Mutating a minibinder against a Barstar family protein

The target was a Barstar family protein from Alphaproteobacteria.

Target sequence: MLFDPNDLDTDFFLYREGPIVVTCDRAIWENGINWLVNARGFKRHHWALNSEEAFYDEVSETLSWKEQFGYERWSGNLDALNDGASACQFTDGQRILISIDNADRLKNWFGQRTADIWDIFKDASRMQLIFGVGLLLMVYSKSNDEVEEWSKMDRVFELRANGFLGGQLARNSSKL

Starting binder: SELDEILDKIISLIGDPRAKKAAKKFFKFYKKGTPDKEFVILLKFLVRYLIKRSGNEELKEAAREFRRRFLN

Here is the predicted structure of the unmutated complex.
Amino acid sequence: MLFDPNDLDTDFFLYREGPIVVTCDRAIWENGINWLVNARGFKRHHWALNSEEAFYDEVSETLSWKEQFGYERWSGNLDALNDGASACQFTDGQRILISIDNADRLKNWFGQRTADIWDIFKDASRMQLIFGVGLLLMVYSKSNDEVEEWSKMDRVFELRANGFLGGQLARNSSKL
Amino acid sequence: SELDEILDKIISLIGDPRAKKAAKKFFKFYKKGTPDKEFVILLKFLVRYLIKRSGNEELKEAAREFRRRFLN
């Protein structure tokens, strides 16, 4: 499964063309999350981004920061995030979804370095896949311009209603 | 073969059980021949991980030799 790049009917397409999946359409974001959780068995970790401190707590919990590094939480340092995201130990064979709401707020805290967060998780997803773990990010931003800009980056995939997930939902729900 | 010797050496020097398991899996597939492009990309990431994260200089040298001679 994880080493079959030609299986366009599975989540492998998202690991290859993502793993950062972005949209400015909340319904599409919610439908994508529901499909991954309910049809593909992803375990959801939700980042609400209600504040900068909440974001640090959400990252730290998802990446088991204290268990990895021996201190309570990530402080916003991107070099440390790079280490923590790649090295985080999930269970072999597990599928992990990080759903990110309000990603338009990230520029208030990281400015132009927001794109570095996506680059960090692109590498983390490849390393996790090597270790037998599927890792995807499902990102919502209310800013269409920002989503469009992010989708120009390598391995950032914009989720659209009539795209890959639409085909997957139709196949998985078909009746005989 | 010389490839088998290099790969076995790398595996034997890996201390992290998770990385050792991954290396065994990837090297087994590599030796079967004709790997697709996505597999080679992941294999290069694994090799880079071994070079960057290891405190064992002998492992680093073996991984660099494998990359140089077999992964262009």

Every structure and binding outcome here was predicted by computation, not measured.

Step 1 made R18Y and R53H in the starting binder, and the variant ranked far lower. Binder R18, in helix 2, had hydrogen-bonded to the backbone of target A87 and C88 and rested against Q89 and F131. Binder R53, in helix 3, had formed a salt bridge with target D83. The variant could not be placed reliably, perhaps because neither ring reproduces arginine's reach and charge.

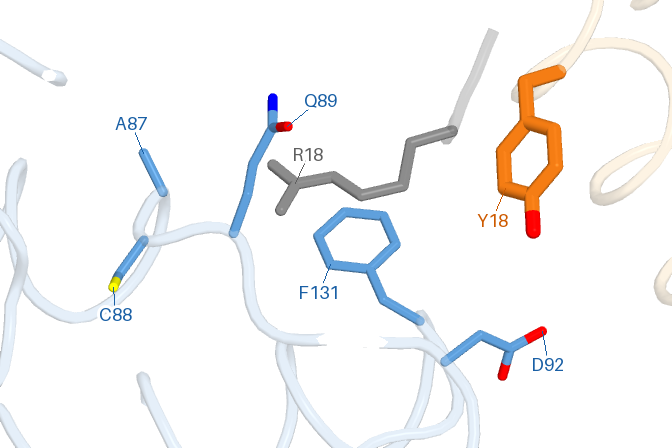
R18Y, overlaid on the earlier pose, near target A87, C88, Q89 and F131, with the old side chain gray, the new one orange and target residues blue. Here and below, any dashes link polar atoms that lie close in one sampled model; the text goes by what most predictions agree on, which may be fewer bonds.

Step 2 paired A22W with F45Y, and predicted affinity fell sharply. Binder A22, in helix 2, had sat against target F131, while binder F45, in helix 3, lay across target D123, R126 and M127. No dependable complex emerged. Tryptophan may have overfilled the alanine's space, though the added hydroxyl at 45 could also have mattered.

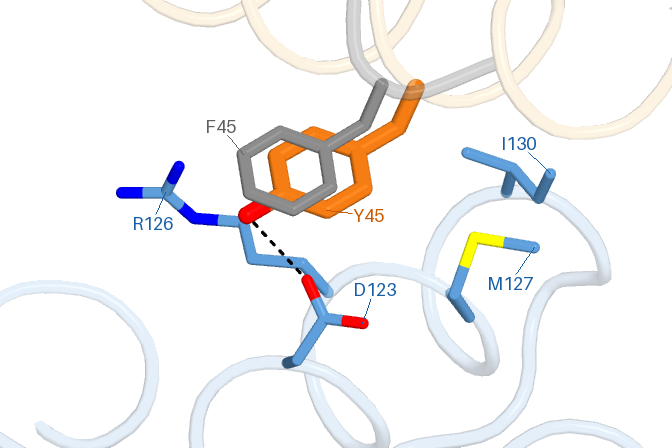
F45Y with target D123, R126, M127 and I130.

With A22V and F29N, step 3 ranked much lower than the start, and its binding mode was uncertain. Binder F29, in helix 2, had no lasting target contact to lose. Valine might have crowded target F131, but both new residues are also poorer helix formers than those they replaced.

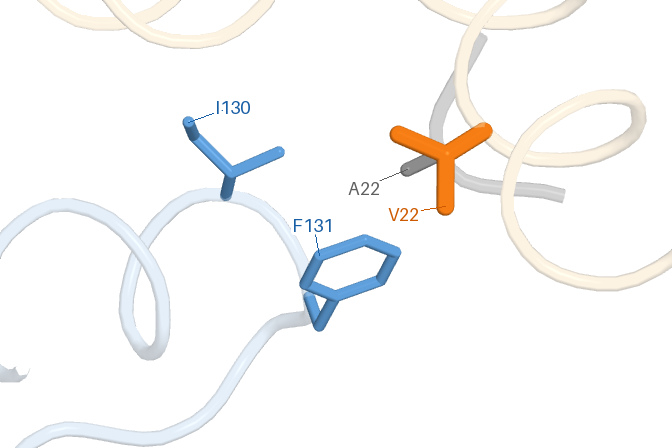
A22V beside target I130 and F131.

A22L and L42Y, in step 4, gave far lower predicted affinity and no trustworthy placement. Binder L42, in helix 3, had nestled among target F3, R126, L129 and I130, a largely nonpolar site that may not accommodate tyrosine. Each enlargement of binder A22 had now ranked far lower, suggesting little room there, although each came with another mutation.

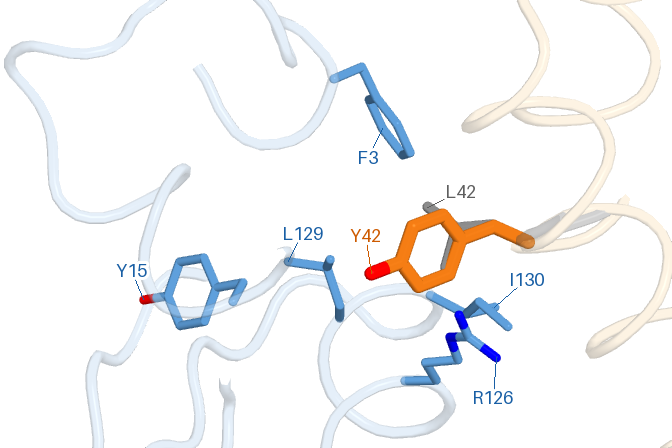
L42Y, overlaid on the earlier pose, among target F3, R126, L129 and I130.

Step 5 combined E38K and F45H and ranked well below the start. Binder E38, in helix 3, had leaned on target F12, and the variant's contacts were too uncertain to read. Lysine could have been repelled by nearby target R16, while histidine offers less nonpolar surface than phenylalanine to target M127.

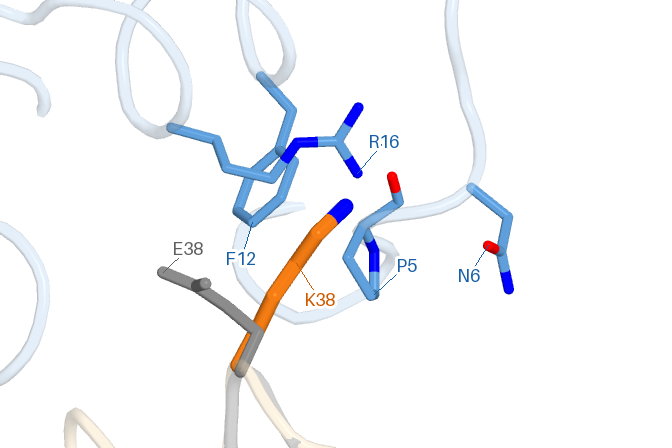
E38K, overlaid on the earlier pose, near target F12 and R16.

Step 6 introduced F26M and R48L, and predicted affinity was lower. Binder F26, in helix 2, had lain against target F3 and I130, whereas binder R48, in helix 3, only grazed target D123. The model settled on no clear arrangement. A flexible methionine may fill that nonpolar patch less well than a flat ring, and leucine removed a charge near an aspartate.

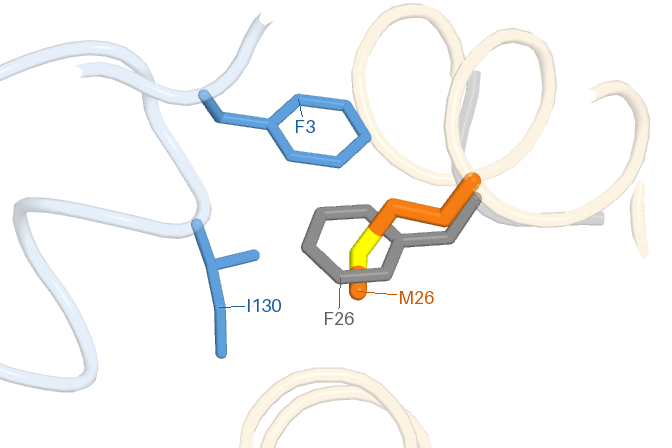
F26M with target F3 and I130.

In step 7, R18F and Y49F ranked far lower, without a credible docked structure. Binder Y49, in helix 3, had covered target M127 and F131, and its mutation removed only a hydroxyl. The more drastic change was at binder 18, since phenylalanine cannot donate the hydrogen bonds that arginine had given the target backbone.

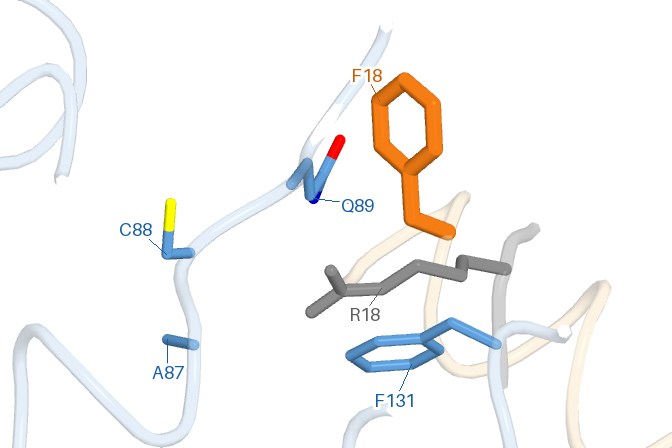
R18F near target A87, C88, Q89 and F131.

K21E and Y49L followed in step 8 and lowered predicted affinity. Binder K21, in helix 2, had formed a salt bridge with target D92, which a glutamate would be expected to repel. Leucine also took away the ring over target M127 and F131. The variant's position was unresolved, and either change could have been responsible.

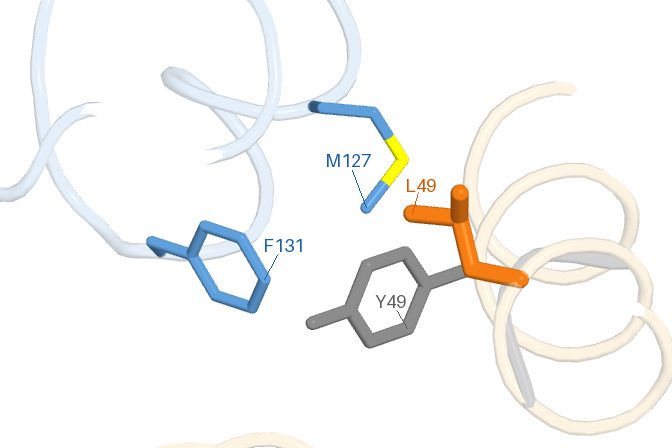
Y49L, overlaid on the earlier pose, beside target M127 and F131.

Step 9, A19F with R53Y, ranked lower, so the start remained the running best. Binder A19, in helix 2, had only brushed target F131, and a ring there may have been too bulky. Tyrosine also could not keep binder R53's salt bridge to target D83. No reliable complex was available to distinguish these explanations.

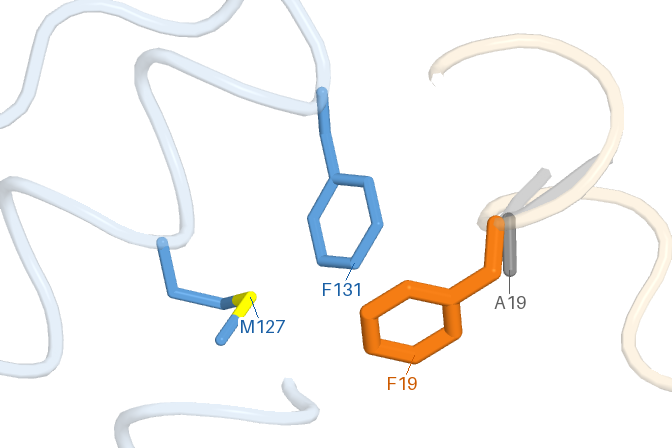
A19F near target M127 and F131.

Step 10 made K25R and E38H, and predicted affinity was higher. In helix 2, binder K25 had rested on target F3; R25 instead met target M1 and formed a salt bridge with D92. Binder H38 kept the contact with target F12 and added R16. Arginine's broad charged tip plausibly suited the aspartate, and a largely neutral histidine can lie against both a ring and an arginine. Binder R18 lost its hydrogen bond to target A87. The credit could not be divided, and both mutations were carried into the new running best.

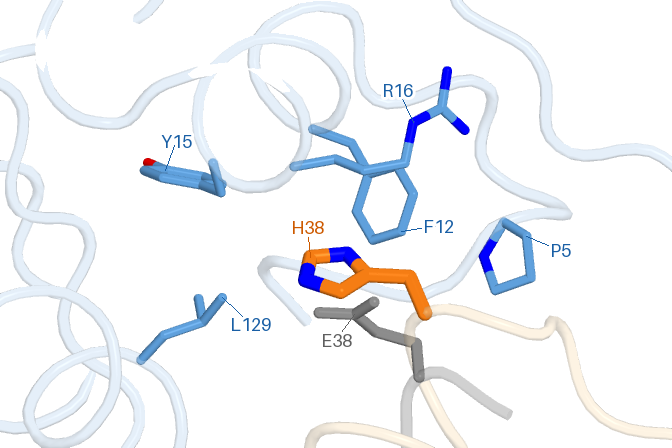
E38H with target F12, Y15, R16 and L129.

R25K and D36N, in step 11, ranked far below this running best. Binder K25 made only glancing contact with target F3 and D92, giving up the salt bridge. In the binder's loop, N36 settled against target P5, which D36 had merely skimmed. The binder shifted: its H38 left target R16, its L42 traded target I130 for F12, and its R48 approached the like-charged target R126. This supported arginine at 25, though the loop mutation may have contributed.

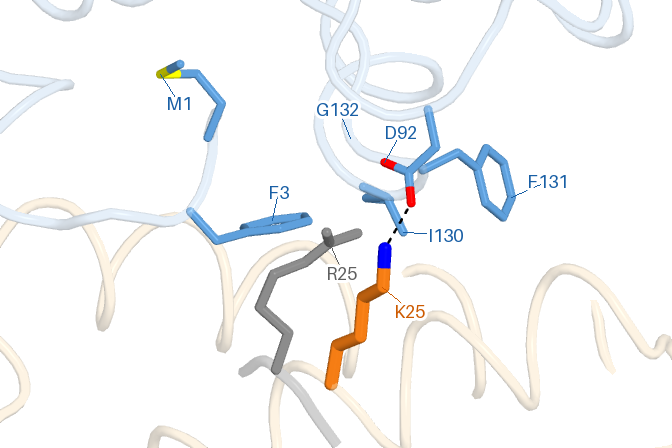
R25K near target M1, F3, D92 and F131.

Step 12 brought D36P and L46Y, with much lower predicted affinity and no convincing placement. Binder L46, in helix 3, had pressed against target I130, where tyrosine may be too large. Proline could also have distorted the loop leading into that helix.

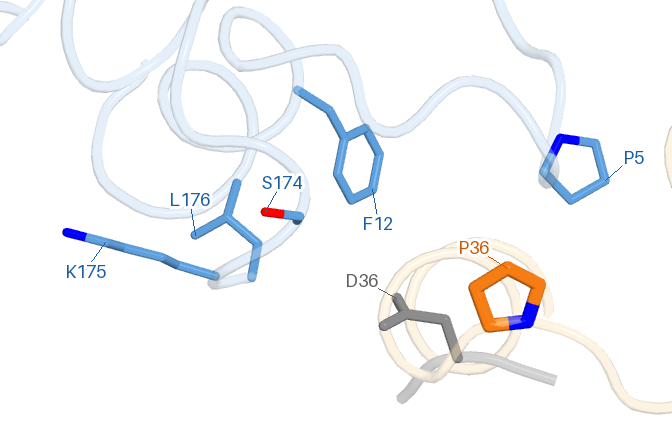
D36P near target P5 and F12.

D36G and F39Y made up step 13, which ranked far lower. Binder G36 held no persistent target contact. In helix 3, binder F39 had lain against target F3, but Y39 only skirted target F12. Binder R25 and F29 picked up target F3, and F29 also reached P5, yet binder L42 again lost target I130. That contact may matter more than those gained. Every replacement of binder D36 had accompanied a large drop, hinting at a role in shaping the loop.

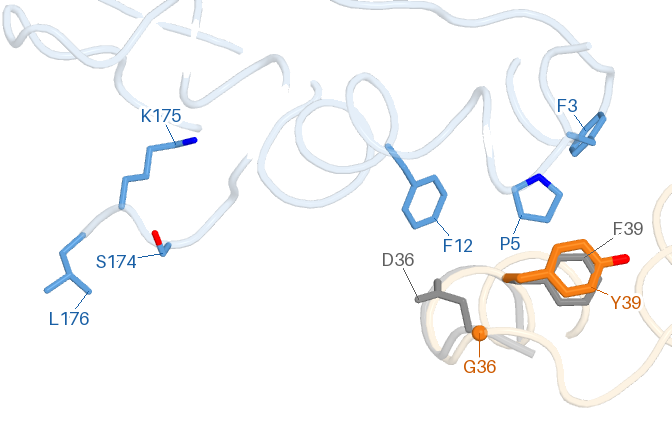
F39Y and D36G with target F3, P5 and F12.

Step 14 applied K32R and F45R, and the variant ranked higher. Binder 32, in helix 2, had no stable target contact before or after. In the running best, binder F45 had rested only on target R126. R45 kept that contact, added M127 and I130, and formed a salt bridge with D123, while binder I41 also gained target R126. Arginine can lay its carbon chain along nonpolar residues and still deliver a full charge, which the tyrosine and histidine tried earlier would not. It was the likelier cause, though never tested alone. Both mutations joined the running best.

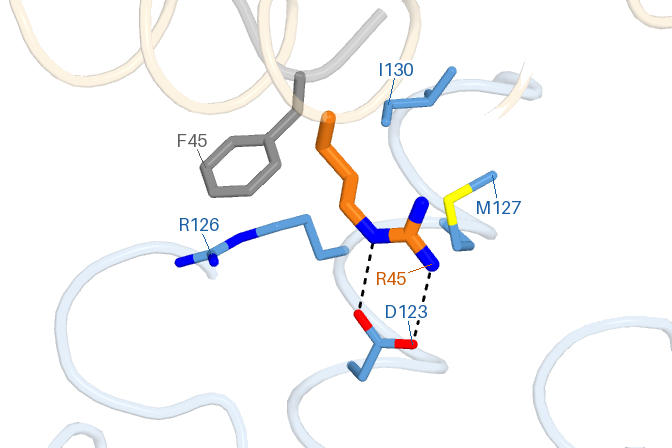
F45R with target D123, R126, M127 and I130.

In step 15, R18P and T34F sharply lowered predicted affinity, leaving the complex ill-defined. Binder R18 had by now been hydrogen-bonding to target Q128 while lying against Q89 and F131. Proline can neither reach that far nor donate a hydrogen bond. Binder T34, in the loop, had no regular contact with the target.

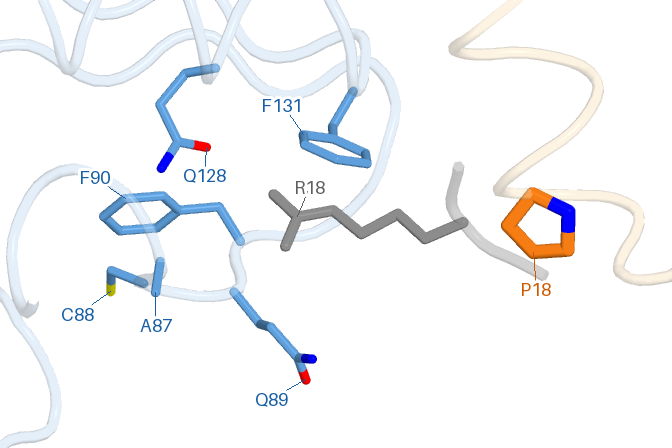
R18P near target Q89, Q128 and F131.

Step 16 tested F26L with T34F and ranked lower. Binder L26 still touched target F3 and I130, and binder F34 found no lasting partner, so the contacts did not explain the decline. Leucine, like methionine before it, may cover that patch less fully than phenylalanine.

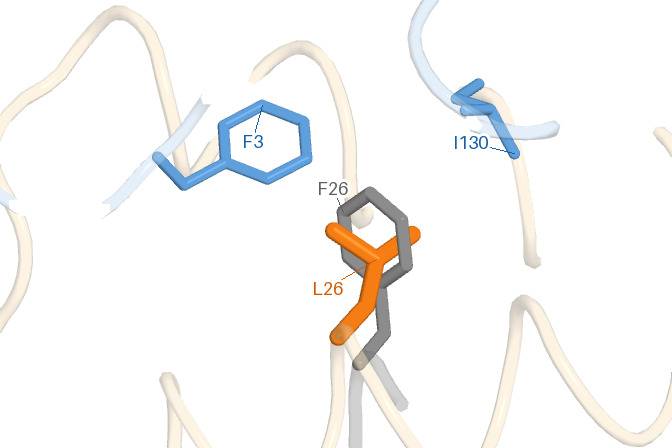
F26L beside target F3 and I130.

R18P with K24E, in step 17, ranked far lower and yielded no dependable binding mode. Binder K24, in helix 2, had not consistently touched the target, so suspicion fell mainly on the loss of binder R18's hold on target Q89, Q128 and F131.

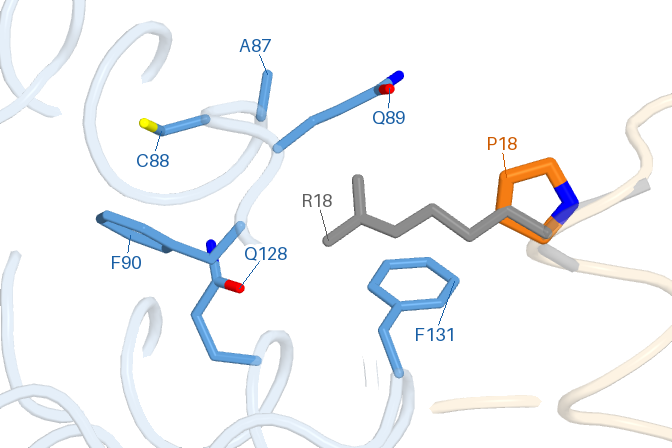
R18P, overlaid on the earlier pose, with target Q89, Q128 and F131.

Step 18 combined R18P and F26L, and predicted affinity was far lower, with no secure placement. F26L had kept its contacts with target F3 and I130 in step 16, whereas every variant carrying R18P lost a well-defined complex. The proline was therefore the probable main cause.

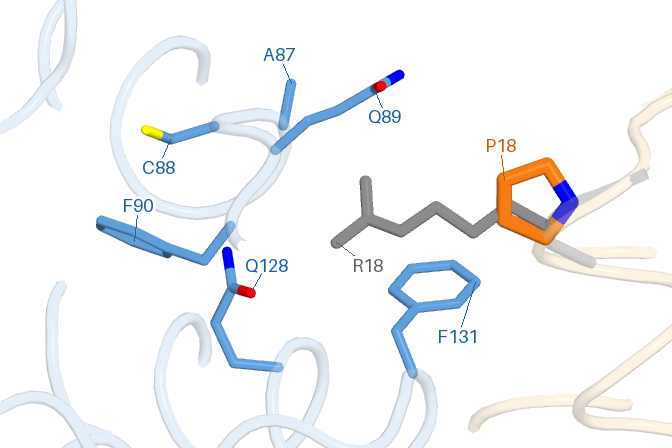
R18P, overlaid on the earlier pose, near target A87, Q89, Q128 and F131.

The best design overall came from step 14 and carried K25R, K32R, E38H and F45R. It ranked far higher than the start, and its interface was predicted with confidence.

Final binder: SELDEILDKIISLIGDPRAKKAAKRFFKFYKRGTPDKHFVILLKRLVRYLIKRSGNEELKEAAREFRRRFLN

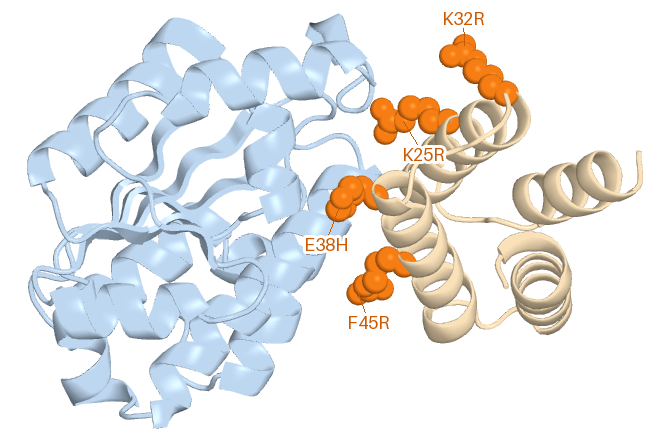
The final complex, with the target pale blue, the binder pale orange and side chains that differ from the start as orange spheres.

The predictions favor a binder whose helices 2 and 3 cover the target's helical stretch from D123 to F131, along with its loop residue F3. The centre calls for nonpolar side chains of well-matched size: a small binder A22 against target I130 and F131, an aromatic F26 against F3 and I130, leucines at 42 and 46 against I130, and Y49 over M127 and F131.

Around that centre, the predictions favor long, positively charged side chains. Binder K21 and R25 pair with target D92, and R25 also hydrogen-bonds to the backbone of target F131. Binder R45 pairs with target D123, and binder R18 reaches target Q89, Q128 and F131. Histidine appears to suit binder 38, beside target R16. The early salt bridge from binder R53 to target D83 was not part of the final interface.

The changes to avoid, on these predictions, are replacing binder R18 or D36, enlarging A22, putting tyrosine at 39, 42 or 46, removing the ring at 26, and placing an acid opposite target D92. Since mutations were always made in pairs, each of these single-position preferences remains an inference.